Target, an MGMT family protein from a Paracoccaceae bacterium: MQKANKSDFACKVVNELNNIPKGKILTYGDISIKIKGNKDSSQAVGQAIKSETESNNTFPWWRVVFATMKPKEGAKKYLKNEGIFIHNGQVQHYFLDK

Starting antibody Fv, numbered sequentially along each chain: VH: EVKLVESGGGLVQPGGSLTLSCATSGFTFSSSYMYWVRQTPEKRLEWVAYINSDGNVKYYSDAVKGRFTISRDNAKNTLFLQMSRLKSEDTAVYYCARDDLDALDYWGQGTSVTVSS VL: DVVMTQTPLSLPVSLGDQASISCRSSQSLLDDYGNNYLHWYLQKPGQSPKLLIYKASNRFSGVPDRFSGSGSGTDFTLKISRVEAEDLGVYFCSQDFYDPQLTFGGGTKLEIK

Modelled complex:
């Protein structure tokens, strides 16, 4: 198990989430691109976020959505606080931080 | 321990204006999402306005949009509702309420607004 | 717009009876994760509403276990297993699933026979 590498990767994931402006979102693939230059680590991004929220939930985990634009469970009220509504289970593409 | 106290209600003529206040204590107001909800004389509950924690996201019901303004002063732990061009349909008891737990978990005692000529 | 319908409008009971109140939504309140955005409030005589049940079945802090909520999607029920005098008042359901709309049912008055 490469715990030191996961810890370093998880730290990079949390740092990228903290860089997402309030009222904006990114996909797991977008975060993977920012860290690794490609989408291949999208699943690892998701696992890192899940792991980090179990120990510390002060970072903006609600600002990351699936490729389908579906938000994470529990994100609704935090997204609403930032002016983002969920329609038909999805966040609108307008909110992507491009 | 959580406390919400509305004030500023009263009797006003149609077309008039009022500003309601909600003084809060016992929680971190600056992190909380807030609603104004009103109860009509027929006892129906209707949401009026919503404001997010820092005050830059606001929603209004269709019944009040363009006439009412919700605001907050986080330094003074106070929520406001500025009402203008009041109509008889606006007659109600107005409550401030905290939006937590995906529900309105604490409500104030209410302040009465009567719009009558 | 979401319409919330409560039945009955008035529910006369004797103390100690079981009470059952229905709330129906014109649209589903169930999200992709199994959460129902349906809440119950009690307004006792002369008081403001107080939260009883959130997300269909979760009792708010300090709410006695004689209160229980059930249902999913469009049909929800609040039950009181043994009505006490302090339970009298008007019960409201509400939804907050369809932002920015927050909608309340018309209320059910629980009163002594």
């Amino acid at each position: 198990m490469q715990k030191a590498n996961k810890s370093d990767f998880a730290c990079k994931v949390v740092n990228e989430l903290n860089n997402i402006p309030k009222g904006k979102i990114l996909t797991y693939g977008d975060i993977s691109i920012k860290i690794k230059g490609n989408k291949d680590s999208s699943q690892a991004v998701g696992q890192a976020i899940k792991s980090e929220t179990e120990s510390n939930n002060t970072f903006p985990w609600w600002r990351v959505v699936f490729a389908t634009m579906k938000p994470k469970e529990g994100a609704k009220k935090y997204l609403k606080n930032e002016g983002i509504f969920i329609h038909n289970g999805q966040v609108q593409h307008y909110f992507l931080d491009k | 321990e959580v406390k919400l106290v509305e004030s500023g209600g009263g009797l006003v003529q149609p077309g008039g204006s009022l500003t309601l206040s909600c003084a809060t204590s016992g929680f971190t107001f600056s992190s909380s999402y807030m609603y104004w909800v009103r109860q009509t004389p027929e006892k129906r509950l209707e949401w009026v306005a919503y404001i997010n924690s820092d005050g830059n996201v606001k929603y209004y019901s269709d019944a009040v949009k363009g006439r009412f303004t919700i605001s907050r002063d986080n330094a003074k732990n106070t929520l406001f509702l500025q009402m203008s061009r009041l109509k008889s349909e606006d007659t109600a008891v107005y409550y401030c309420a905290r939006d937590d737990l995906d529900a309105l978990d604490y409500w104030g005692q209410g302040t009465s607004v009567t719009v009558s000529s | 717009d979401v319409v919330m319908t409560q039945t009955p409008l008035s529910l006369p009971v004797s103390l100690g009876d079981q009470a059952s109140i229905s709330c129906r939504s014109s649209q589903s309140l169930l999200d992709d994760y199994g959460n129902n955005y349906l809440h119950w409030y009690l307004q006792k005589p002369g008081q403001s509403p107080k939260l009883l049940i959130y997300k269909a079945s979760n009792r708010f802090s300090g709410v006695p276990d004689r209160f229980s909520g059930s249902g999913s999607g469009t049909d929800f029920t609040l039950k009181i297993s043994r009505v006490e005098a302090e339970d009298l008042g008007v019960y409201f359901c509400s939804q907050d699933f369809y932002d920015p709309q927050l909608t309340f049912g018309g209320g059910t008055k629980l009163e002594i026979k």

Every structure and binding outcome described here is computationally predicted rather than measured.

## Design 1

Problem: With the starting Fv as the parent sequence, what do heavy-chain D54T and light-chain Y33F do?

Solution: They bring a large predicted loss. In the parent sequence, heavy-chain D54 forms a salt bridge with target K22, while light-chain Y33 lies against target K70, K72 and E73 and hydrogen-bonds to that loop's backbone. The variant cannot be placed reliably, but the missing charge, the missing hydroxyl or both may be responsible.

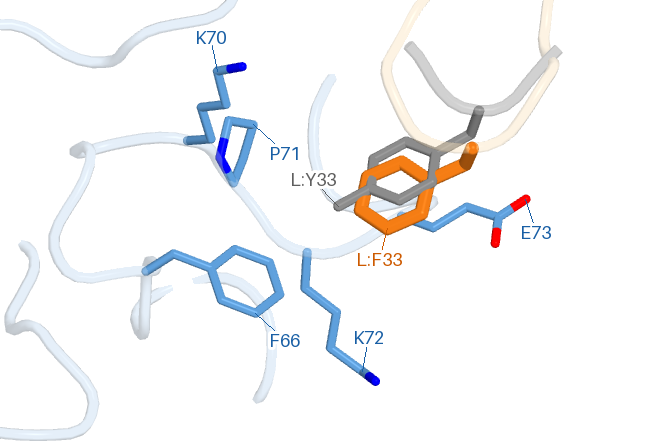
Light-chain Y33F beside target F66 and K70 to E73, with the old side chain gray, the new orange and the target blue. The close-ups each come from a single predicted structure, whose polar contacts are dashed; some don't hold up in repeat predictions, and the text doesn't count them.

## Design 2

Problem: How does light-chain Y33W/N35D/P100R fare?

Solution: It is predicted to be severely damaging, and no dependable complex emerges. Tryptophan lacks tyrosine's hydroxyl, aspartate brings negative charge near target E73, and arginine displaces a proline resting on target F85. Any of these could contribute.

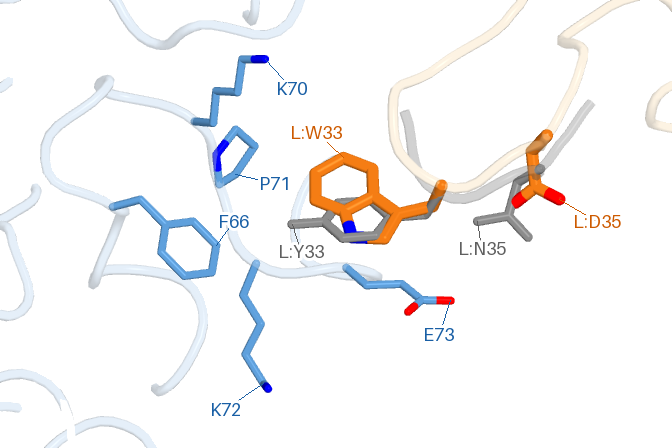
Light-chain Y33W/N35D near target F66 and K70 to E73.

## Design 3

Problem: What follows from heavy-chain S53E/V57Y with light-chain N35D?

Solution: A large loss is predicted, with no trustworthy binding geometry. In CDR-H2, S53 hydrogen-bonds to target N81 and V57 sits against target G83, so bigger residues may crowd this area. Light-chain N35D may also repel target E73.

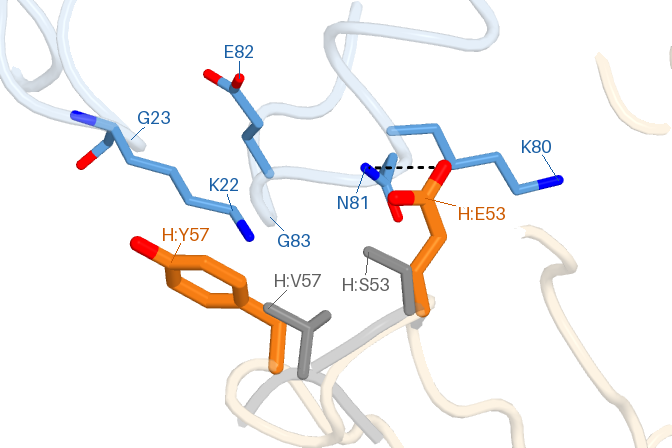
Heavy-chain S53E/V57Y near target K22 and K80 to G83.

## Design 4

Problem: What about heavy-chain Y33A with light-chain F97S/P100N?

Solution: The combination is predicted to be damaging. Heavy-chain A33 gives up the ring's packing against target K77 and N81, making a backbone hydrogen bond to N81 instead. Heavy-chain Y50 loses its packing against target K80, and heavy-chain N52 shifts from target N81 to E82, suggesting a less favorable seating. Light-chain S97 remains peripheral, and N100 still meets target F85.

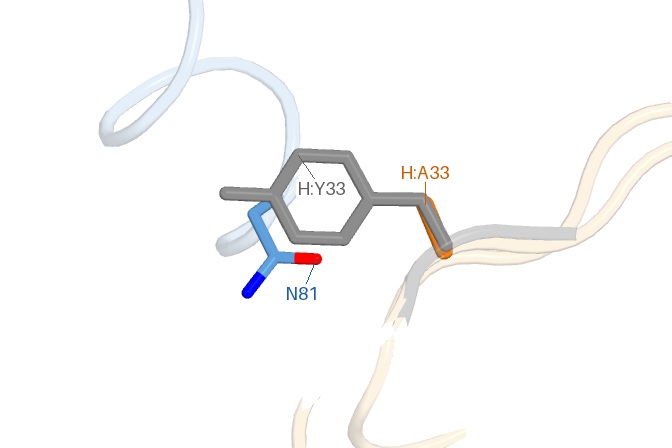
Heavy-chain Y33A at target N81, with the old binder overlaid on the new pose.

## Design 5

Problem: How does heavy-chain Y59R with light-chain N35K/Q101E compare?

Solution: This is a predicted gain, and it becomes the parent sequence. Heavy-chain R59 lies against target F85 as tyrosine does, light-chain position 35 still only grazes target E73, and light-chain position 101 still makes no lasting contact. Heavy-chain Y33 and D100 even lose interactions with target K77, so the contacts do not explain the gain.

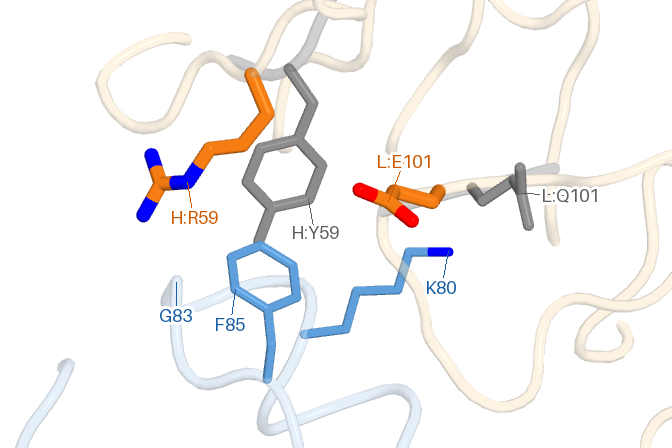
Heavy-chain Y59R and light-chain Q101E with target K80, G83 and F85.

## Design 6

Problem: What happens with heavy-chain D100P and light-chain Y33D?

Solution: The predicted loss is large, and the binding mode is unresolved. Aspartate removes the light-chain ring covering the target's K70 to E73 loop. Heavy-chain D100 only brushes target K77, but proline could distort CDR-H3.

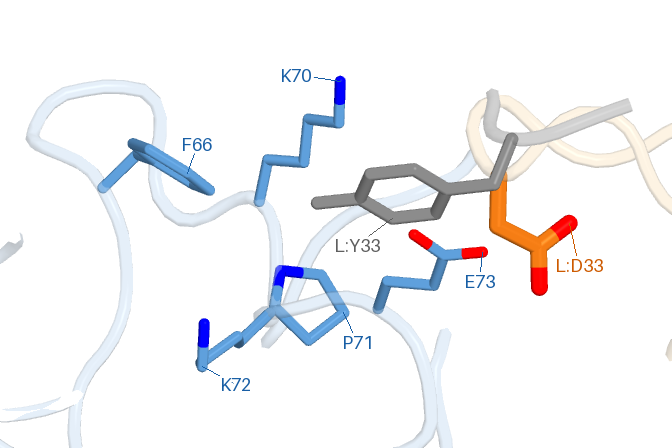
Light-chain Y33D overlaid on the earlier pose, beside target F66 and K70 to E73.

## Design 7

Problem: Where does heavy-chain D54H with light-chain F97I lead?

Solution: It leads to a large predicted loss. Histidine trades the salt bridge with target K22 for glancing contact with K22 and N81, while light-chain position 97 stays marginal. New contacts from heavy-chain Y33 to target K77 and heavy-chain V57 to target F85 do not compensate. The lost charge pair is a plausible cause, consistent with design 1.

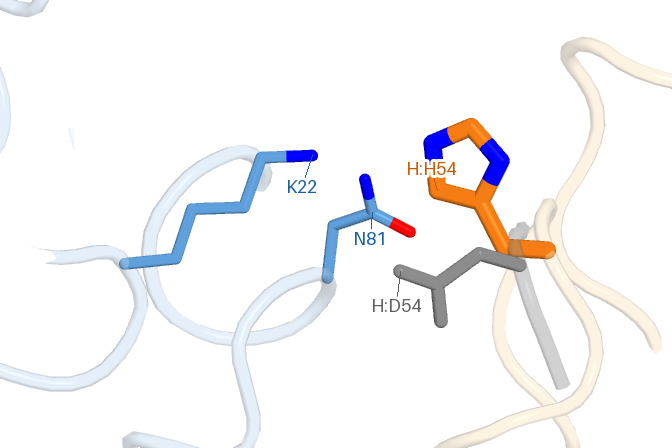
Heavy-chain D54H beside target K22 and N81.

## Design 8

Problem: What is the effect of heavy-chain V57L with light-chain D32T?

Solution: The pair is predicted to be strongly damaging. Leucine still meets target G83 and threonine still meets target K70, so the contacts offer little explanation. Losing a negative charge near that lysine is one possibility.

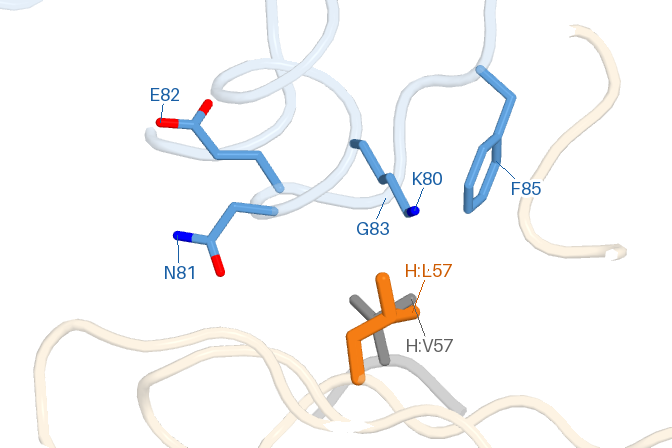
Heavy-chain V57L near target K80 to G83 and F85.

## Design 9

Problem: What comes of heavy-chain N52W/D99S with light-chain F97G?

Solution: Predicted binding falls sharply, and no convincing arrangement is found. Tryptophan adds bulk where heavy-chain N52 hydrogen-bonds to the backbone of target N81, and serine cannot keep heavy-chain D99's salt bridge with target K80. Glycine may also loosen CDR-L3.

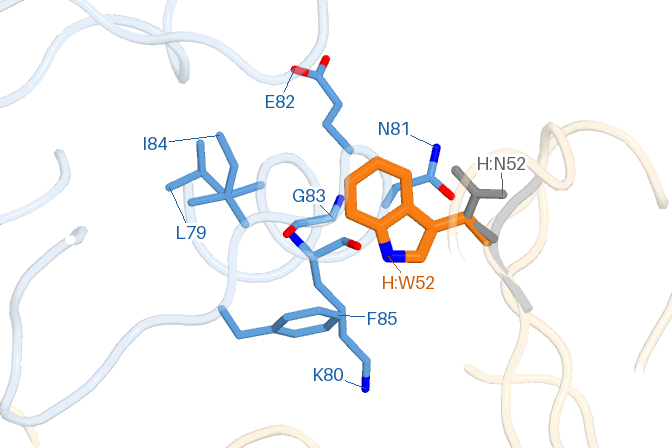
Heavy-chain N52W overlaid on the earlier pose, beside target L79 to F85.

## Design 10

Problem: How does heavy-chain Y35E/D102W perform?

Solution: It gives a large predicted loss, without a reliable complex. Heavy-chain Y35 both hydrogen-bonds to target K80 and lies against it, a fit glutamate may not reproduce despite its complementary charge. Tryptophan also adds bulk where D102 skims target K77.

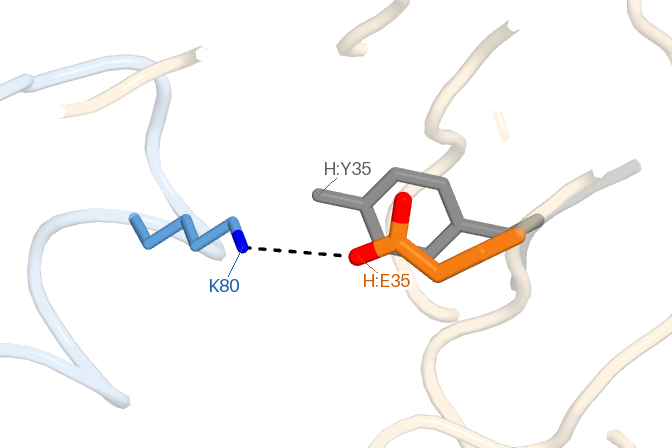
Heavy-chain Y35E beside target K80.

## Design 11

Problem: What should we expect from heavy-chain Y33G with light-chain P100D?

Solution: A loss is predicted. Light-chain D100 keeps contact with target F85, reaches K80 and gains a salt bridge with K76, but light-chain D99 loses its bridge to target K80. Glycine also gives up the heavy-chain ring's packing against target K80 and N81. A new charge pair apparently need not repay such costs.

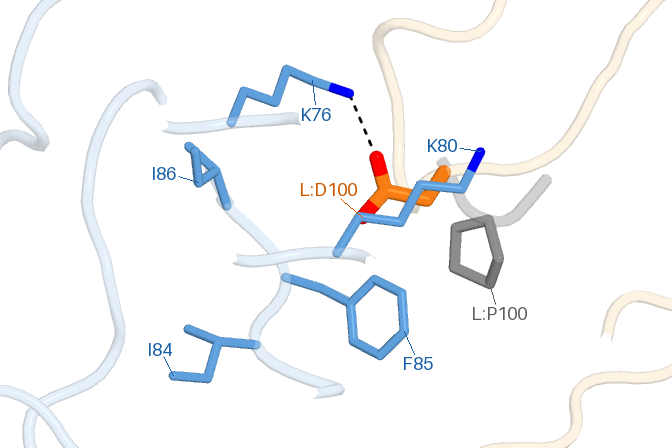
Light-chain P100D among target K76, K80 and I84 to I86.

## Design 12

Problem: Which way does heavy-chain D102E with light-chain F97K go?

Solution: It is predicted to be damaging. The longer glutamate makes fuller contact with target K77, while light-chain K97, like phenylalanine, only grazes target K76. Repulsion between the two lysines may outweigh the added packing.

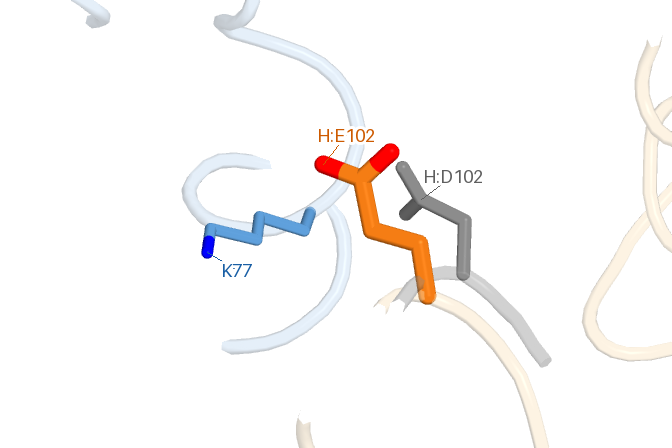
Heavy-chain D102E beside target K77.

## Design 13

Problem: What do heavy-chain S53T and light-chain P100I do together?

Solution: They cause a large predicted loss and leave the placement uncertain. Threonine keeps a hydroxyl, but its methyl may disturb the hydrogen bonds to target N81. Isoleucine removes proline's backbone constraint beside target F85. Neither effect is isolated.

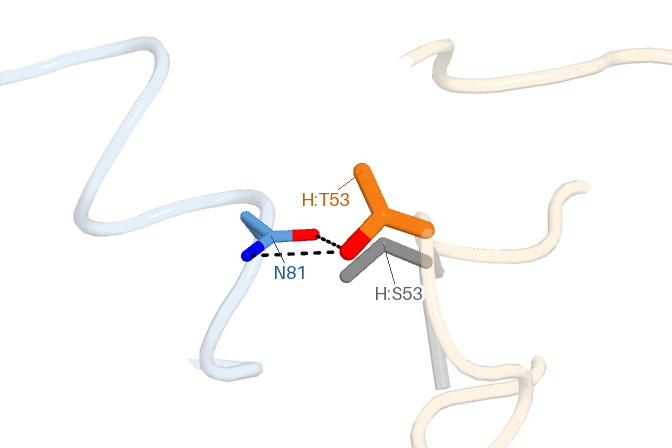
Heavy-chain S53T beside target N81.

## Design 14

Problem: What does light-chain F97K do alone?

Solution: This replacement is predicted to be damaging, so it could account for design 12. Contact with target K76 is faint before and after, which suggests charge repulsion or altered loop shape.

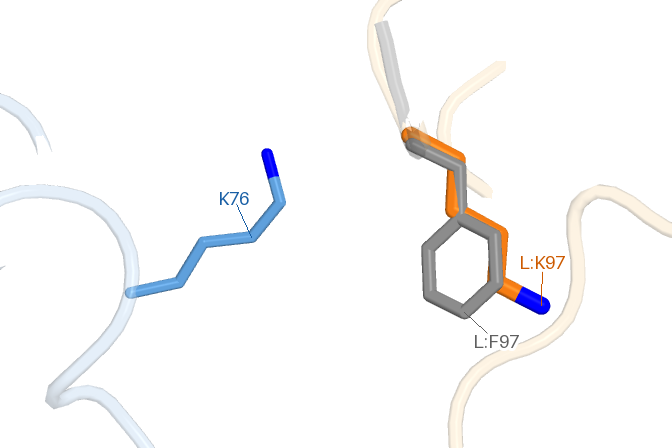
Light-chain F97K beside target K76.

## Design 15

Problem: How does heavy-chain Y33N/D102N turn out?

Solution: It is predicted to be advantageous and becomes the parent sequence. N33 keeps packing against target N81 but not K80, and N102 has no persistent target contact. Meanwhile CDR-H3 engages target K77 through a D99 salt bridge, a D100 backbone hydrogen bond and L101 packing. That rearrangement may explain the gain, though neither replacement can be credited alone.

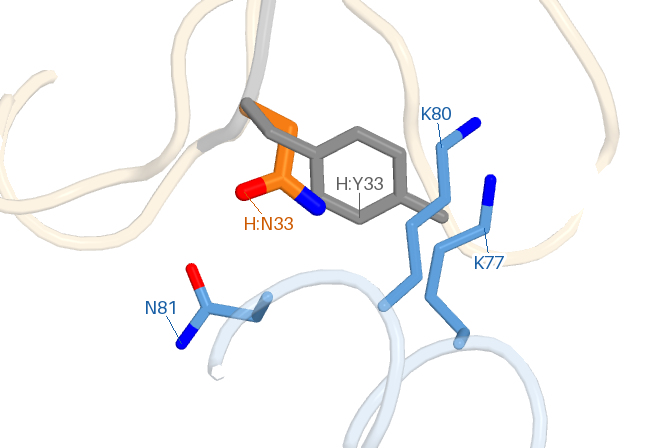
Heavy-chain Y33N with target K77, K80 and N81.

## Design 16

Problem: What if heavy-chain R59Y restores the original tyrosine?

Solution: The reversal is a predicted loss, so arginine stays. Both residues rest against target F85, leaving the reason unclear, but this single replacement supports a contribution from R59 in design 5.

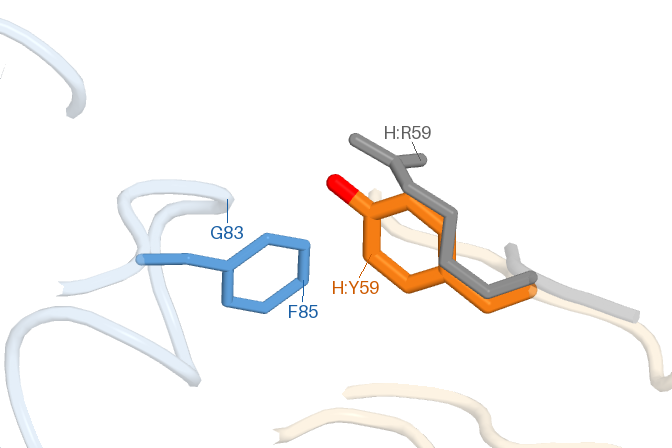
Heavy-chain R59Y near target G83 and F85.

## Design 17

Problem: What does heavy-chain N33M change?

Solution: It yields a predicted gain and is kept. Where asparagine packs only against target N81, methionine also reaches K77 and K80. Its flexible, nonpolar side chain probably suits the lysines' hydrocarbon stems without the rigid bulk of tyrosine.

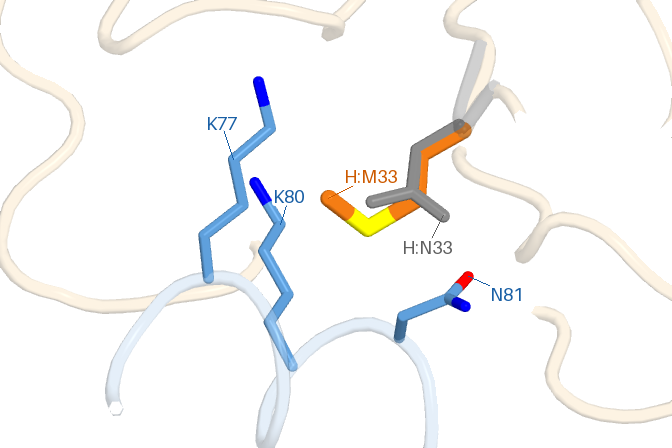
Heavy-chain N33M with target K77, K80 and N81.

## What the predictions favor

The best design is design 17, carrying heavy-chain Y33M/Y59R/D102N and light-chain N35K/Q101E, with a confidently modelled interface and a large predicted gain over the start.

Its sequence: VH: EVKLVESGGGLVQPGGSLTLSCATSGFTFSSSMMYWVRQTPEKRLEWVAYINSDGNVKRYSDAVKGRFTISRDNAKNTLFLQMSRLKSEDTAVYYCARDDLNALDYWGQGTSVTVSS VL: DVVMTQTPLSLPVSLGDQASISCRSSQSLLDDYGKNYLHWYLQKPGQSPKLLIYKASNRFSGVPDRFSGSGSGTDFTLKISRVEAEDLGVYFCSQDFYDPELTFGGGTKLEIK

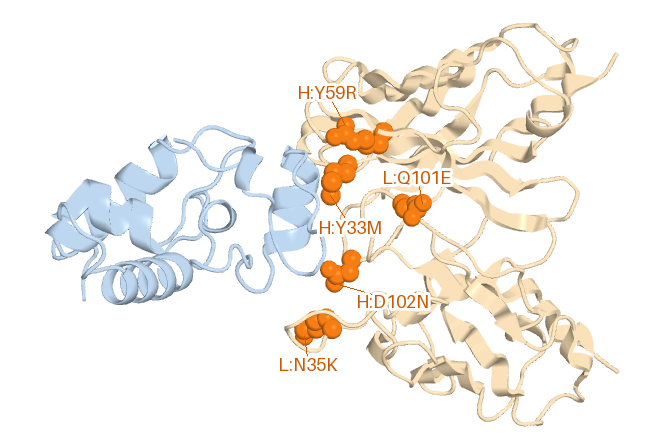
The final complex, with the target pale blue, the binder pale orange and side chains that differ from the start as orange spheres.

The predictions favor meeting this lysine-rich surface with both acidic partners and packing. Heavy-chain D54 pairs with target K22, heavy-chain D99 with target K80, and light-chain D99 with target K76 and K80. Flexible heavy-chain M33 and aromatic Y35 and Y50 lie against the target helix, while light-chain Y33 offers a ring and a hydroxyl to the target's K70 to E73 loop.

Around target N81 and G83, the favored residues are compact: polar heavy-chain N52 and S53, and nonpolar V57. Target F85 is met by light-chain P100 and heavy-chain R59, which is preferred to tyrosine.

The predictions disfavor lysine at light-chain position 97. They also argue against enlarging the compact CDR-H2 residues, removing salt-bridging aspartates, or replacing heavy-chain Y35 or light-chain Y33 or P100, although these warnings rest on combined replacements.